# Binding a leucine-rich patch on ATP phosphoribosyltransferase

A leucine at the end of a short helix marked this site on ATP phosphoribosyltransferase from Fusibacter, where it lay within reach of both the first and second helices of an 83-residue minibinder. All structures here were modeled and all outcomes computed, so read every effect on binding as a prediction rather than a measurement.

Target sequence, possibly a single domain of the enzyme: MESITFALSKGRIAEAFLKAFDAEEAMTSRKLIVQVGNIKMIMVKPVDVPTYVANGVADIGVVGRDVILESGESFYELLEFPFSKCTLSIAGFDQNINLEAPMTIATKYPNICKQYFPLCKTIYLNGSVELAPILNLSDVIFDIVETGTTLRENGLSIIKDILTINPVLIANKSSYKFNQAQIDAVITQLNR

Starting binder: NEKEESEEKADEALETLKKLFKLAQERISEAGKKDPEAYKKGKAKLKKKMKNVFKIVGKQGGFSEEQKKKIKKEFEKIFKLLQ

Co-folded model of the target and the binder:
Amino acid sequence: MESITFALSKGRIAEAFLKAFDAEEAMTSRKLIVQVGNIKMIMVKPVDVPTYVANGVADIGVVGRDVILESGESFYELLEFPFSKCTLSIAGFDQNINLEAPMTIATKYPNICKQYFPLCKTIYLNGSVELAPILNLSDVIFDIVETGTTLRENGLSIIKDILTINPVLIANKSSYKFNQAQIDAVITQLNR
Amino acid sequence: NEKEESEEKADEALETLKKLFKLAQERISEAGKKDPEAYKKGKAKLKKKMKNVFKIVGKQGGFSEEQKKKIKKEFEKIFKLLQ
């Protein structure tokens, strides 16, 4: 029986997976590839999960919906996890800004941003996006907001919540078609 | 790992600052082509905002003293190019 390759990153989902397979000791491993029963786990950065799954290097993977949507890749979505929910939001200084008009948005997520604001110009920033409006280089930011503490300390506030983000189990479409029974067994184990 | 997460956050902030300072420099230079007084005012405004940015970055707690020196040196390089 061939192994199923599972791309994920360290964190709550990897911990839940390892617990479901009685392999919690692997959580402290420094190895990038860990075998757990019939599953070969590859530990990758979240941003790389869609690439590994889309190219078939991994049969399945788990990553936030923000990363999936930003990738532009197409997958089967097999499970949504009910924890670690957060919101992608527009934030800025001007609560009365016209979100229907052209504006410059600083964001880690230019692709999602352009889908929701097709007239926008984006400044891609890998983090600390709030610095852009502070420097008057963007009108607003588009980013994940959990508590809003960092926003408030810099004089920013949420203007509009755009979408809810949660972790999702994705599958390569060809892998699912050819290895459905093996992948479904993994899903069953995660749900018990 | 807390140390690795802190270093990644600091590296992200440094990359963001480099990109934003480059954009600010480009905006100041473009404005200066049409209005030399706009160049002078833009340069003065950027210097003020640099102090504010260092204050904000310091509050976030992500930078070592060595990284703060690197950010300051990058800003000074941008200012020299504007002279």
């Amino acid at each position: 029986m061939e192994s199923i390759t599972f791309a994920l990153s360290k964190g709550r989902i990897a911990e839940a997976f390892l617990k479901a397979f009685d392999a919690e000791e692997a959580m402290t491993s420094r190895k990038l590839i860990v075998q757990v029963g019939n599953i070969k786990m590859i530990m990758v950065k979240p941003v790389d999960v869609p690439t590994y799954v889309a190219n078939g290097v991994a049969d399945i993977g788990v990553v936030g919906r923000d990363v999936i949507l930003e990738s532009g890749e197409s997958f089967y979505e097999l499970l949504e996890f009910p924890f670690s929910k957060c919101t992608l939001s527009i934030a800025g200084f001007d609560q009365n800004i016209n979100l229907e008009a052209p504006m410059t948005i600083a964001t880690k997520y230019p692709n999602i941003c352009k889908q929701y604001f097709p007239l926008c110009k984006t400044i891609y920033l890998n983090g600390s996006v709030e610095l852009a409006p502070i420097l008057n280089l963007s009108d607003v930011i588009f980013d994940i907001v959990e508590t809003g503490t960092t926003l408030r300390e810099n004089g920013l506030s949420i203007i509009k919540d755009i979408l809810t983000i949660n972790p999702v189990l994705i599958a390569n479409k060809s892998s699912y078609k050819f290895n459905q029974a093996q992948i479904d067994a993994v899903i069953t184990q995660l749900n018990r | 790992n807390e140390k690795e997460e802190s270093e990644e956050k600091a590296d992200e902030a440094l990359e963001t600052l480099k990109k934003l300072f480059k954009l600010a420099q480009e905006r100041i230079s473009e404005a200066g082509k049409k209005d030399p007084e706009a160049y002078k005012k833009g340069k003065a405004k950027l210097k003020k905002k640099m102090k504010n940015v260092f204050k904000i970055v310091g509050k976030q707690g992500g930078f070592s003293e060595e990284q703060k020196k690197k950010i300051k040196k990058e800003f000074e390089k941008i200012f020299k190019l504007l002279q």

That leucine, target Leu135, formed a nonpolar patch with Ile123, Leu125, Leu131, Ala132, Ile134 and Leu137. Beside it, target Asn126, Gly127 and Ser128 offered the polar groups of a loop. Each round introduced mutations into the working design, meaning the best design up to that point.

## The middle of helix 1 and its surroundings

Round 1 applied Glu12Leu + Leu20Ala + Lys49Leu + Gln60Arg to the binder, and the variant was predicted to bind far more weakly. Binder Leu20, on helix 1, had nestled among target Leu125, Leu131, Ala132, Leu135 and Leu137. Alanine would leave much of that space empty, but the variant could not be placed reliably on the target, and the other mutations may have contributed.

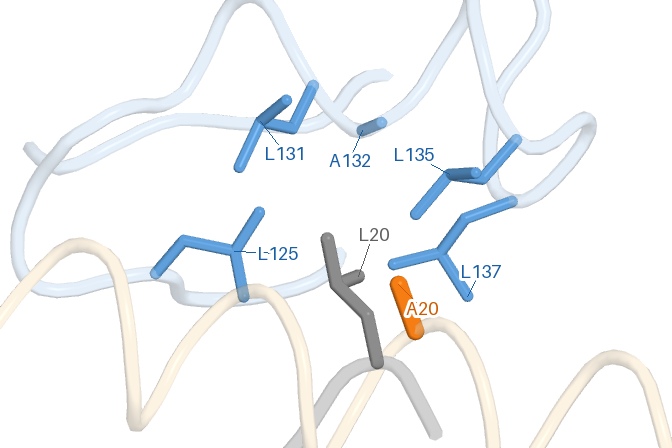
Binder Leu20Ala is shown with the old side chain in gray, the new one in orange, and target Leu125, Leu131, Ala132, Leu135 and Leu137 in blue. Only one of the repeated predictions is pictured each time, with dashes for its possible hydrogen bonds; a bond that most other predictions lack is treated as absent in the text.

Leu20Glu, alone in round 2, gave a design predicted to bind much more weakly. No dependable bound arrangement emerged. The likely reason was that a carboxylate buried among leucines must shed its water without finding a compensating polar partner.

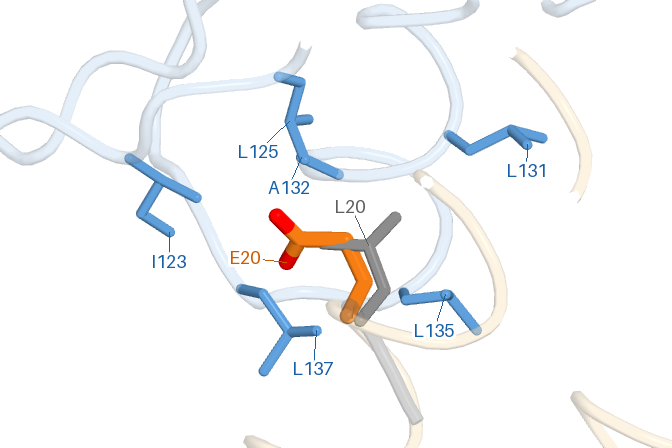
Binder Leu20Glu, laid onto the earlier design's pose, is shown with target Ile123, Leu125, Leu131, Ala132, Leu135 and Leu137.

With Glu12Asn + Leu20Ala + Arg27Leu + Lys49Asn in round 3, the binder was predicted to bind far more weakly. Its position on the target was again uncertain. Shortening Leu20 was a plausible cause, although the set also replaced binder Arg27, which had rested against target Leu137. The starting sequence remained the working design.

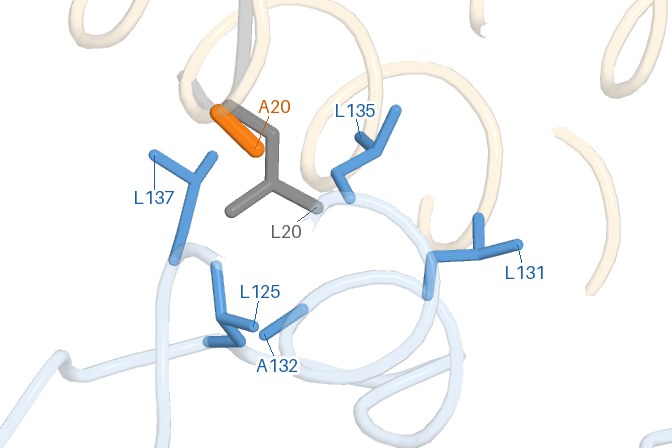
Binder Leu20Ala, superimposed on the earlier pose, appears among target Leu125, Leu131, Ala132, Leu135 and Leu137.

## Around target Leu135 and the neighboring strand

Round 4 combined Ala13Gly + Lys19Gln + Leu23Phe + Lys49Arg, and this design was predicted to bind much more weakly. Binder Lys19 had hydrogen-bonded to the backbone of target Tyr124, binder Leu23 had met target Ile123 and Leu137, and binder Lys49 had leaned on target Leu135. Glycine may have loosened helix 1, or phenylalanine may have crowded the strand, but there was no trustworthy complex to inspect.

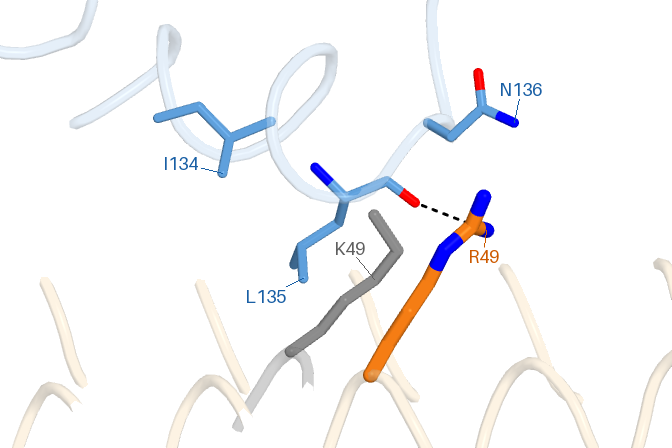
Binder Lys49Arg is shown beside target Ile134, Leu135 and Asn136.

Lys49Asn stood alone in round 5, and the binder was predicted to bind more tightly. Asn49 kept the lysine's contact with target Leu135 and added a hydrogen bond to its backbone, suggesting that a short, neutral amide suited this edge. Elsewhere, binder Glu12 gained hydrogen bonding to target Ser128, and binder Thr16 reached target Leu131. Lys49Asn entered the working design. It had also been present in round 3, a reminder that a poor combination can conceal a useful mutation.

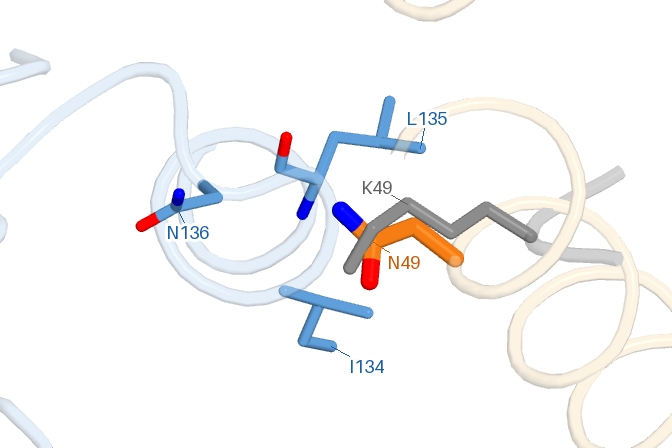
Binder Lys49Asn is shown beside target Ile134, Leu135 and Asn136.

In round 6, Leu17His + Lys19Pro + Arg27Gly + Leu46Ile yielded a binder predicted to bind far more weakly. Binder Leu17 had contacted target Leu131, while binder Lys19 and Arg27 had bonded to the backbones of target Tyr124 and Leu137, respectively. The variant had no reliable placement. Proline and glycine both disfavor helices, so damage to helix 1 was a reasonable inference.

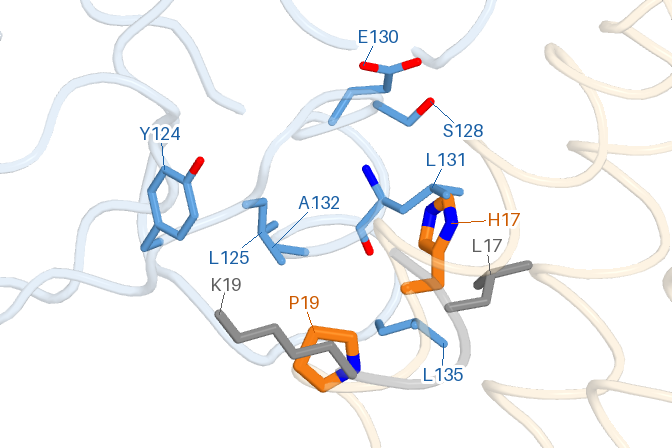
Binder Leu17His + Lys19Pro, laid onto the earlier pose, appear with target Tyr124, Leu125, Ser128, Glu130, Leu131, Ala132 and Leu135.

## The flanks of the nonpolar patch

Round 7 brought Ala13Leu + Leu23Ile + Ile56Ala + Lys70Arg, and the result was predicted to bind more tightly. The contacts did not readily explain why. Binder Ile23 only grazed target Ile123 and Leu137, and Ala56 gave up the isoleucine's packing against target Ile134. Binder Leu13 remained marginal, and Arg70 had no lasting contact with the target.

Binder Val53 did gain target Leu131, but binder Leu17 lost it, and Glu12 no longer bonded to target Ser128. All four mutations were carried forward, with no way yet to divide the credit.

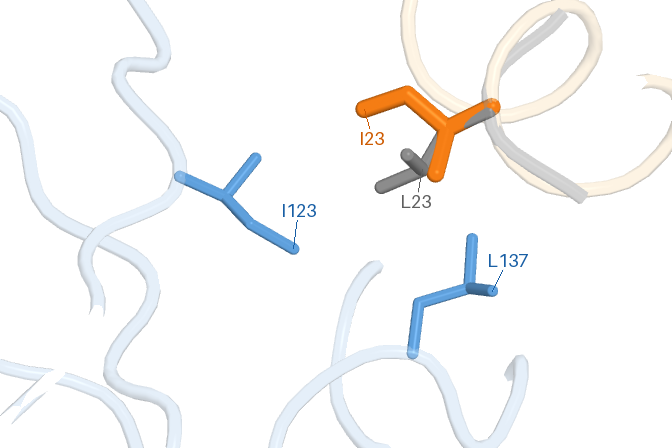
Binder Leu23Ile is drawn with target Ile123 and Leu137.

After Lys3Glu + Leu13Thr + Asn52Lys + Gln60Met in round 8, the design was predicted to bind more tightly. Binder Thr13 hydrogen-bonded to target Ser128, which leucine had merely brushed. In the loop after helix 2, Met60 settled against target Leu131, whereas glutamine had only skimmed target Glu130. Binder Val57 also reached Leu131, though Arg27 lost its bond to the target backbone.

Binder Glu3 and Lys52 made little or no contact. Matching a hydroxyl to a serine and a flexible nonpolar chain to a leucine may have helped, but neither change was tested alone. The whole set joined the working design.

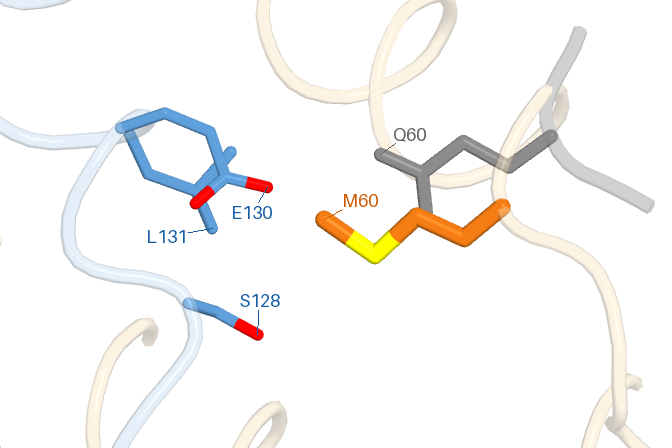
Binder Gln60Met is drawn with target Ser128, Glu130 and Leu131.

Round 9 tested Leu46Ile alone, which was predicted to make the design bind more weakly. The faint contact between binder position 46 and target Leu135 disappeared. Binder Met50 also lost Leu135, and binder Ile23 and Arg27 lost target Leu137, despite gains elsewhere along helix 1. Isoleucine branches closer to the backbone than leucine and may have shifted how the helices sat together. Leu46 was retained.

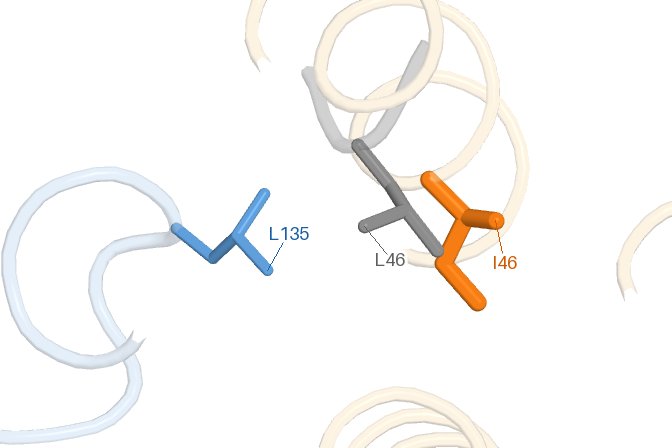
Binder Leu46Ile is shown with target Leu135.

## The polar loop and the early turns of helix 1

The round 10 variant, Glu8Tyr + Glu12Arg + Thr16Arg + Arg27Leu, was predicted to bind far more weakly. Binder Thr16 had fitted against target Leu125, Ser128 and Leu131 while hydrogen-bonding to the backbone of Gly127, and binder Glu12 had lain against target Asn126. A long, charged arginine probably could not reproduce the threonine's close fit, although no credible complex was available to check this.

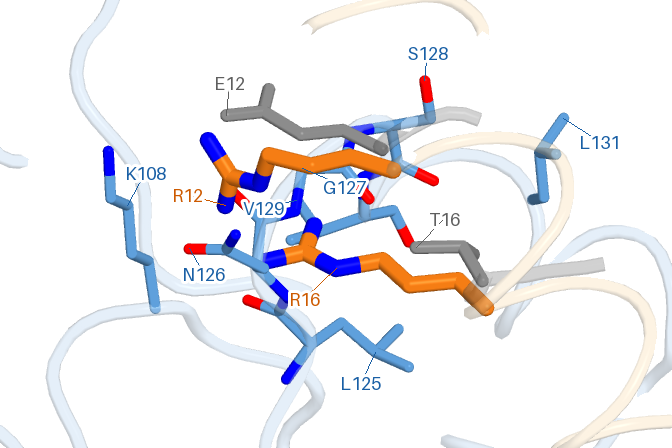
Binder Thr16Arg + Glu12Arg, laid onto the earlier pose, appear with target Lys108, Leu125, Asn126, Gly127, Ser128, Val129 and Leu131.

Glu8Phe + Glu12Ala + Met50Ile + Lys59Glu followed in round 11, giving a design predicted to bind more weakly. Binder Ala12 kept only a light touch on target Asn126, as did Ile50 on target Leu135, and Phe8 found little to rest against. Binder Glu59 lost the lysine's hydrogen bond to the backbone of target Glu153. These losses apparently outweighed new contacts from binder Thr13, Leu17 and Phe21.

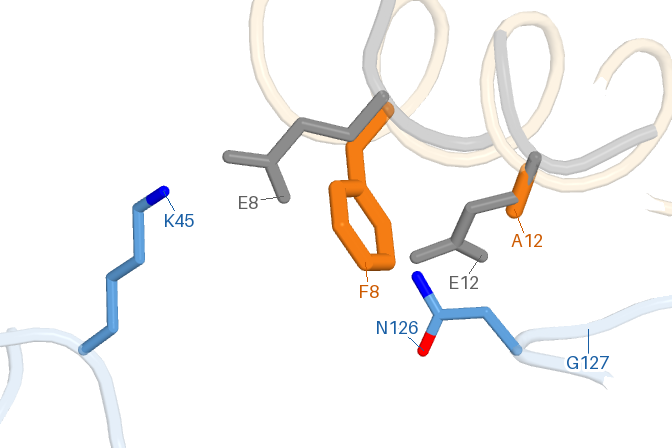
Binder Glu12Ala + Glu8Phe are shown with target Lys45, Asn126 and Gly127.

## Where both helices meet the patch

Round 12 restored a starting residue through Ala56Ile, and the binder was predicted to bind more weakly. Ile56 pressed against target Leu131, Ile134 and Asn154, which alanine had only grazed. However, binder Thr16, Ile23 and Met50 lost their respective contacts with target Leu131, Leu137 and Leu135, while other helix 1 contacts formed. The larger side chain may have propped the binder in a less favorable position. This isolated comparison supported Ala56, which stayed.

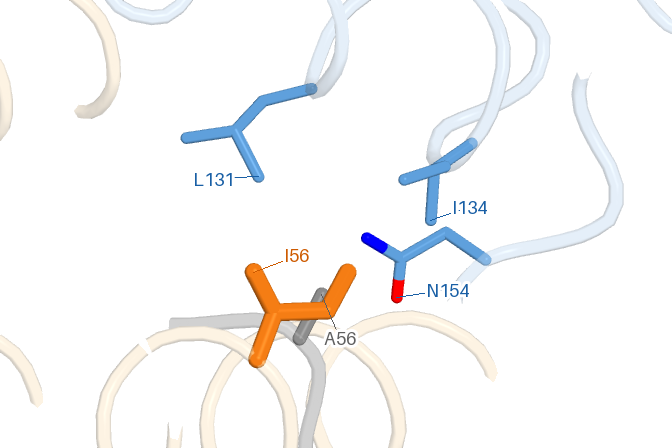
Binder Ala56Ile is drawn with target Leu131, Ile134 and Asn154.

Carrying Glu12Ala + Leu20Val + Leu46Ser + Asn49Tyr, the round 13 design was predicted to bind far more weakly. Binder Val20 still met target Leu135 and Leu137 but no longer packed against Leu125, Leu131 or Ala132, consistent with a side chain too short for the space. Binder Ser46 and Tyr49 also had less contact with target Leu135 than their predecessors, so valine could not take all the blame.

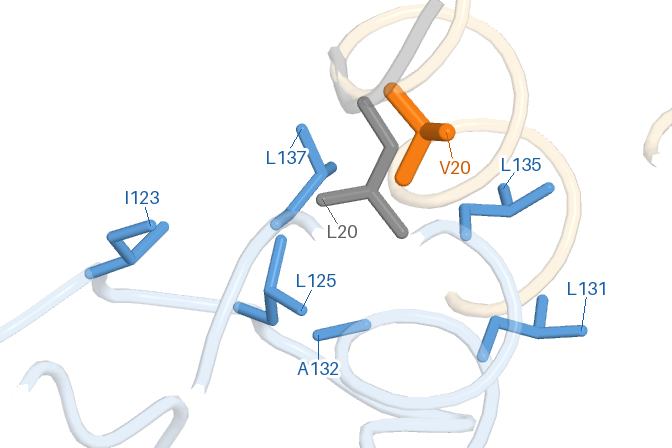
Binder Leu20Val appears among target Ile123, Leu125, Leu131, Ala132, Leu135 and Leu137.

Round 14 introduced Thr13Asn + Glu15Lys + Leu20Ile + Lys52Leu, and the variant was predicted to bind much more weakly. It could not be positioned with confidence. Isoleucine matches leucine in size and nonpolar character, so shape may have mattered at binder position 20. Replacing Thr13, the hydrogen-bond partner of target Ser128, was another possible cause.

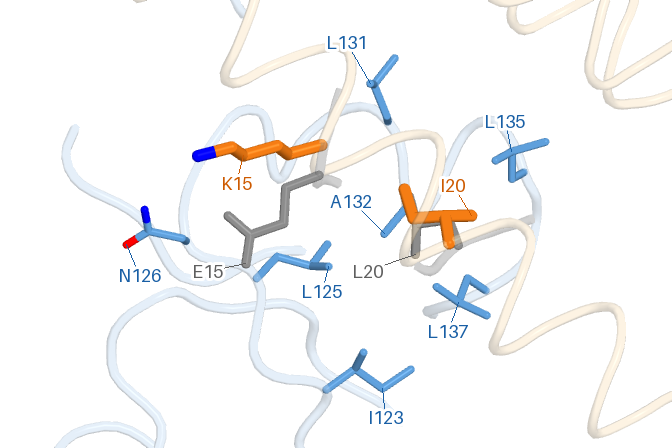
Binder Leu20Ile + Glu15Lys are shown with target Ile123, Leu125, Asn126, Leu131, Ala132, Leu135 and Leu137.

In round 15, Glu12Asp + Lys19Met + Lys45Ser + Ala56Tyr produced a design predicted to bind more weakly. Binder Tyr56 hydrogen-bonded to target Glu130 and spread across Leu131, Ile134, Thr150 and Asn154. Yet binder Met19 could not keep the lysine's bond to target Tyr124, and binder Thr16, Ile23 and Val57 each lost some packing. As in round 12, bulk at position 56 may have gained local contact at the expense of the wider fit.

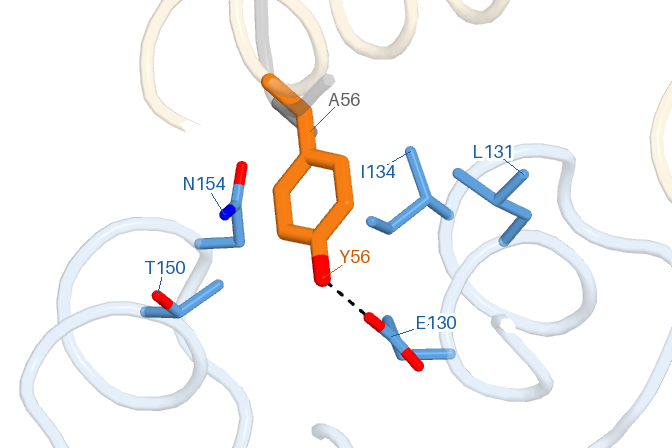
Binder Ala56Tyr is drawn with target Glu130, Leu131, Ile134, Thr150 and Asn154.

With Glu8Trp + Ile23Leu + Val53Ala + Lys59Glu in round 16, the binder was predicted to bind more weakly. Binder Val53 had spanned target Leu131, Ile134 and Leu135, but alanine held only Leu135. Binder Glu59 put a negative charge near target Glu153, where lysine had made a backbone hydrogen bond. Lost packing and repulsion plausibly outweighed the gains, which included binder Trp8 against target Lys45 and binder Leu23 against target Ile123.

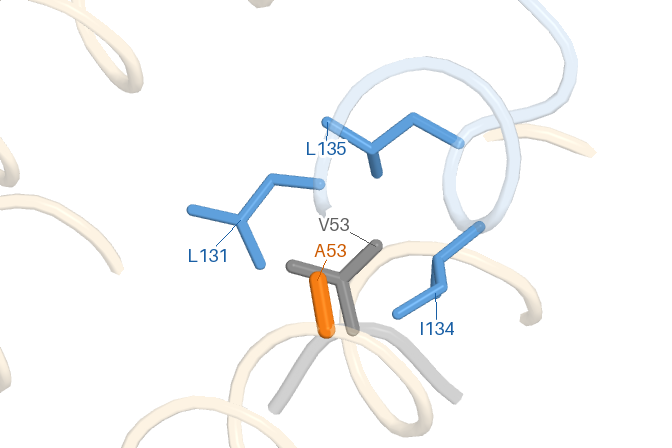
Binder Val53Ala is shown with target Leu131, Ile134 and Leu135.

## The interface as a whole

The working design from round 8 was the best overall and was predicted to bind far more tightly than the start. It carried Lys3Glu + Ala13Thr + Leu23Ile + Lys49Asn + Asn52Lys + Ile56Ala + Gln60Met + Lys70Arg.

Final binder: NEEEESEEKADETLETLKKLFKIAQERISEAGKKDPEAYKKGKAKLKKNMKKVFKAVGKMGGFSEEQKKRIKKEFEKIFKLLQ

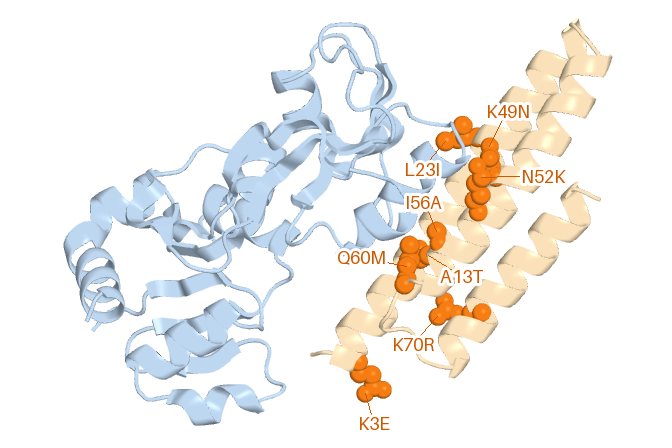
The final complex is shown with the target in pale blue, the binder in pale orange, and side chains that differ from the start as orange spheres.

The predictions favored a binder with leucine at position 20, seated in the target's nonpolar patch. Around it, binder Ile23 and Ala24 covered target Leu137, Met50 and Val53 covered target Leu135, and Val53, Val57 and Met60 gathered on target Leu131. At the rim, the favored design used small hydroxyl side chains, Thr13 and Thr16, against the target loop, with Lys19 and Lys59 reaching the backbones of target Tyr124 and Glu153. Support for most of these surrounding residues came from contacts and grouped mutations.

Single mutations gave firmer predicted preferences in the binder: leucine over glutamate at 20, leucine over isoleucine at 46, alanine over isoleucine at 56, and asparagine over lysine at 49, although the Asn49 hydrogen bond did not persist in the final model. The predictions argued against negative charge at 20 and added bulk at 56. Less directly, they also disfavored shorter or differently branched side chains at 20, proline or glycine within helix 1, arginine at 16, and an acidic residue facing target Glu153.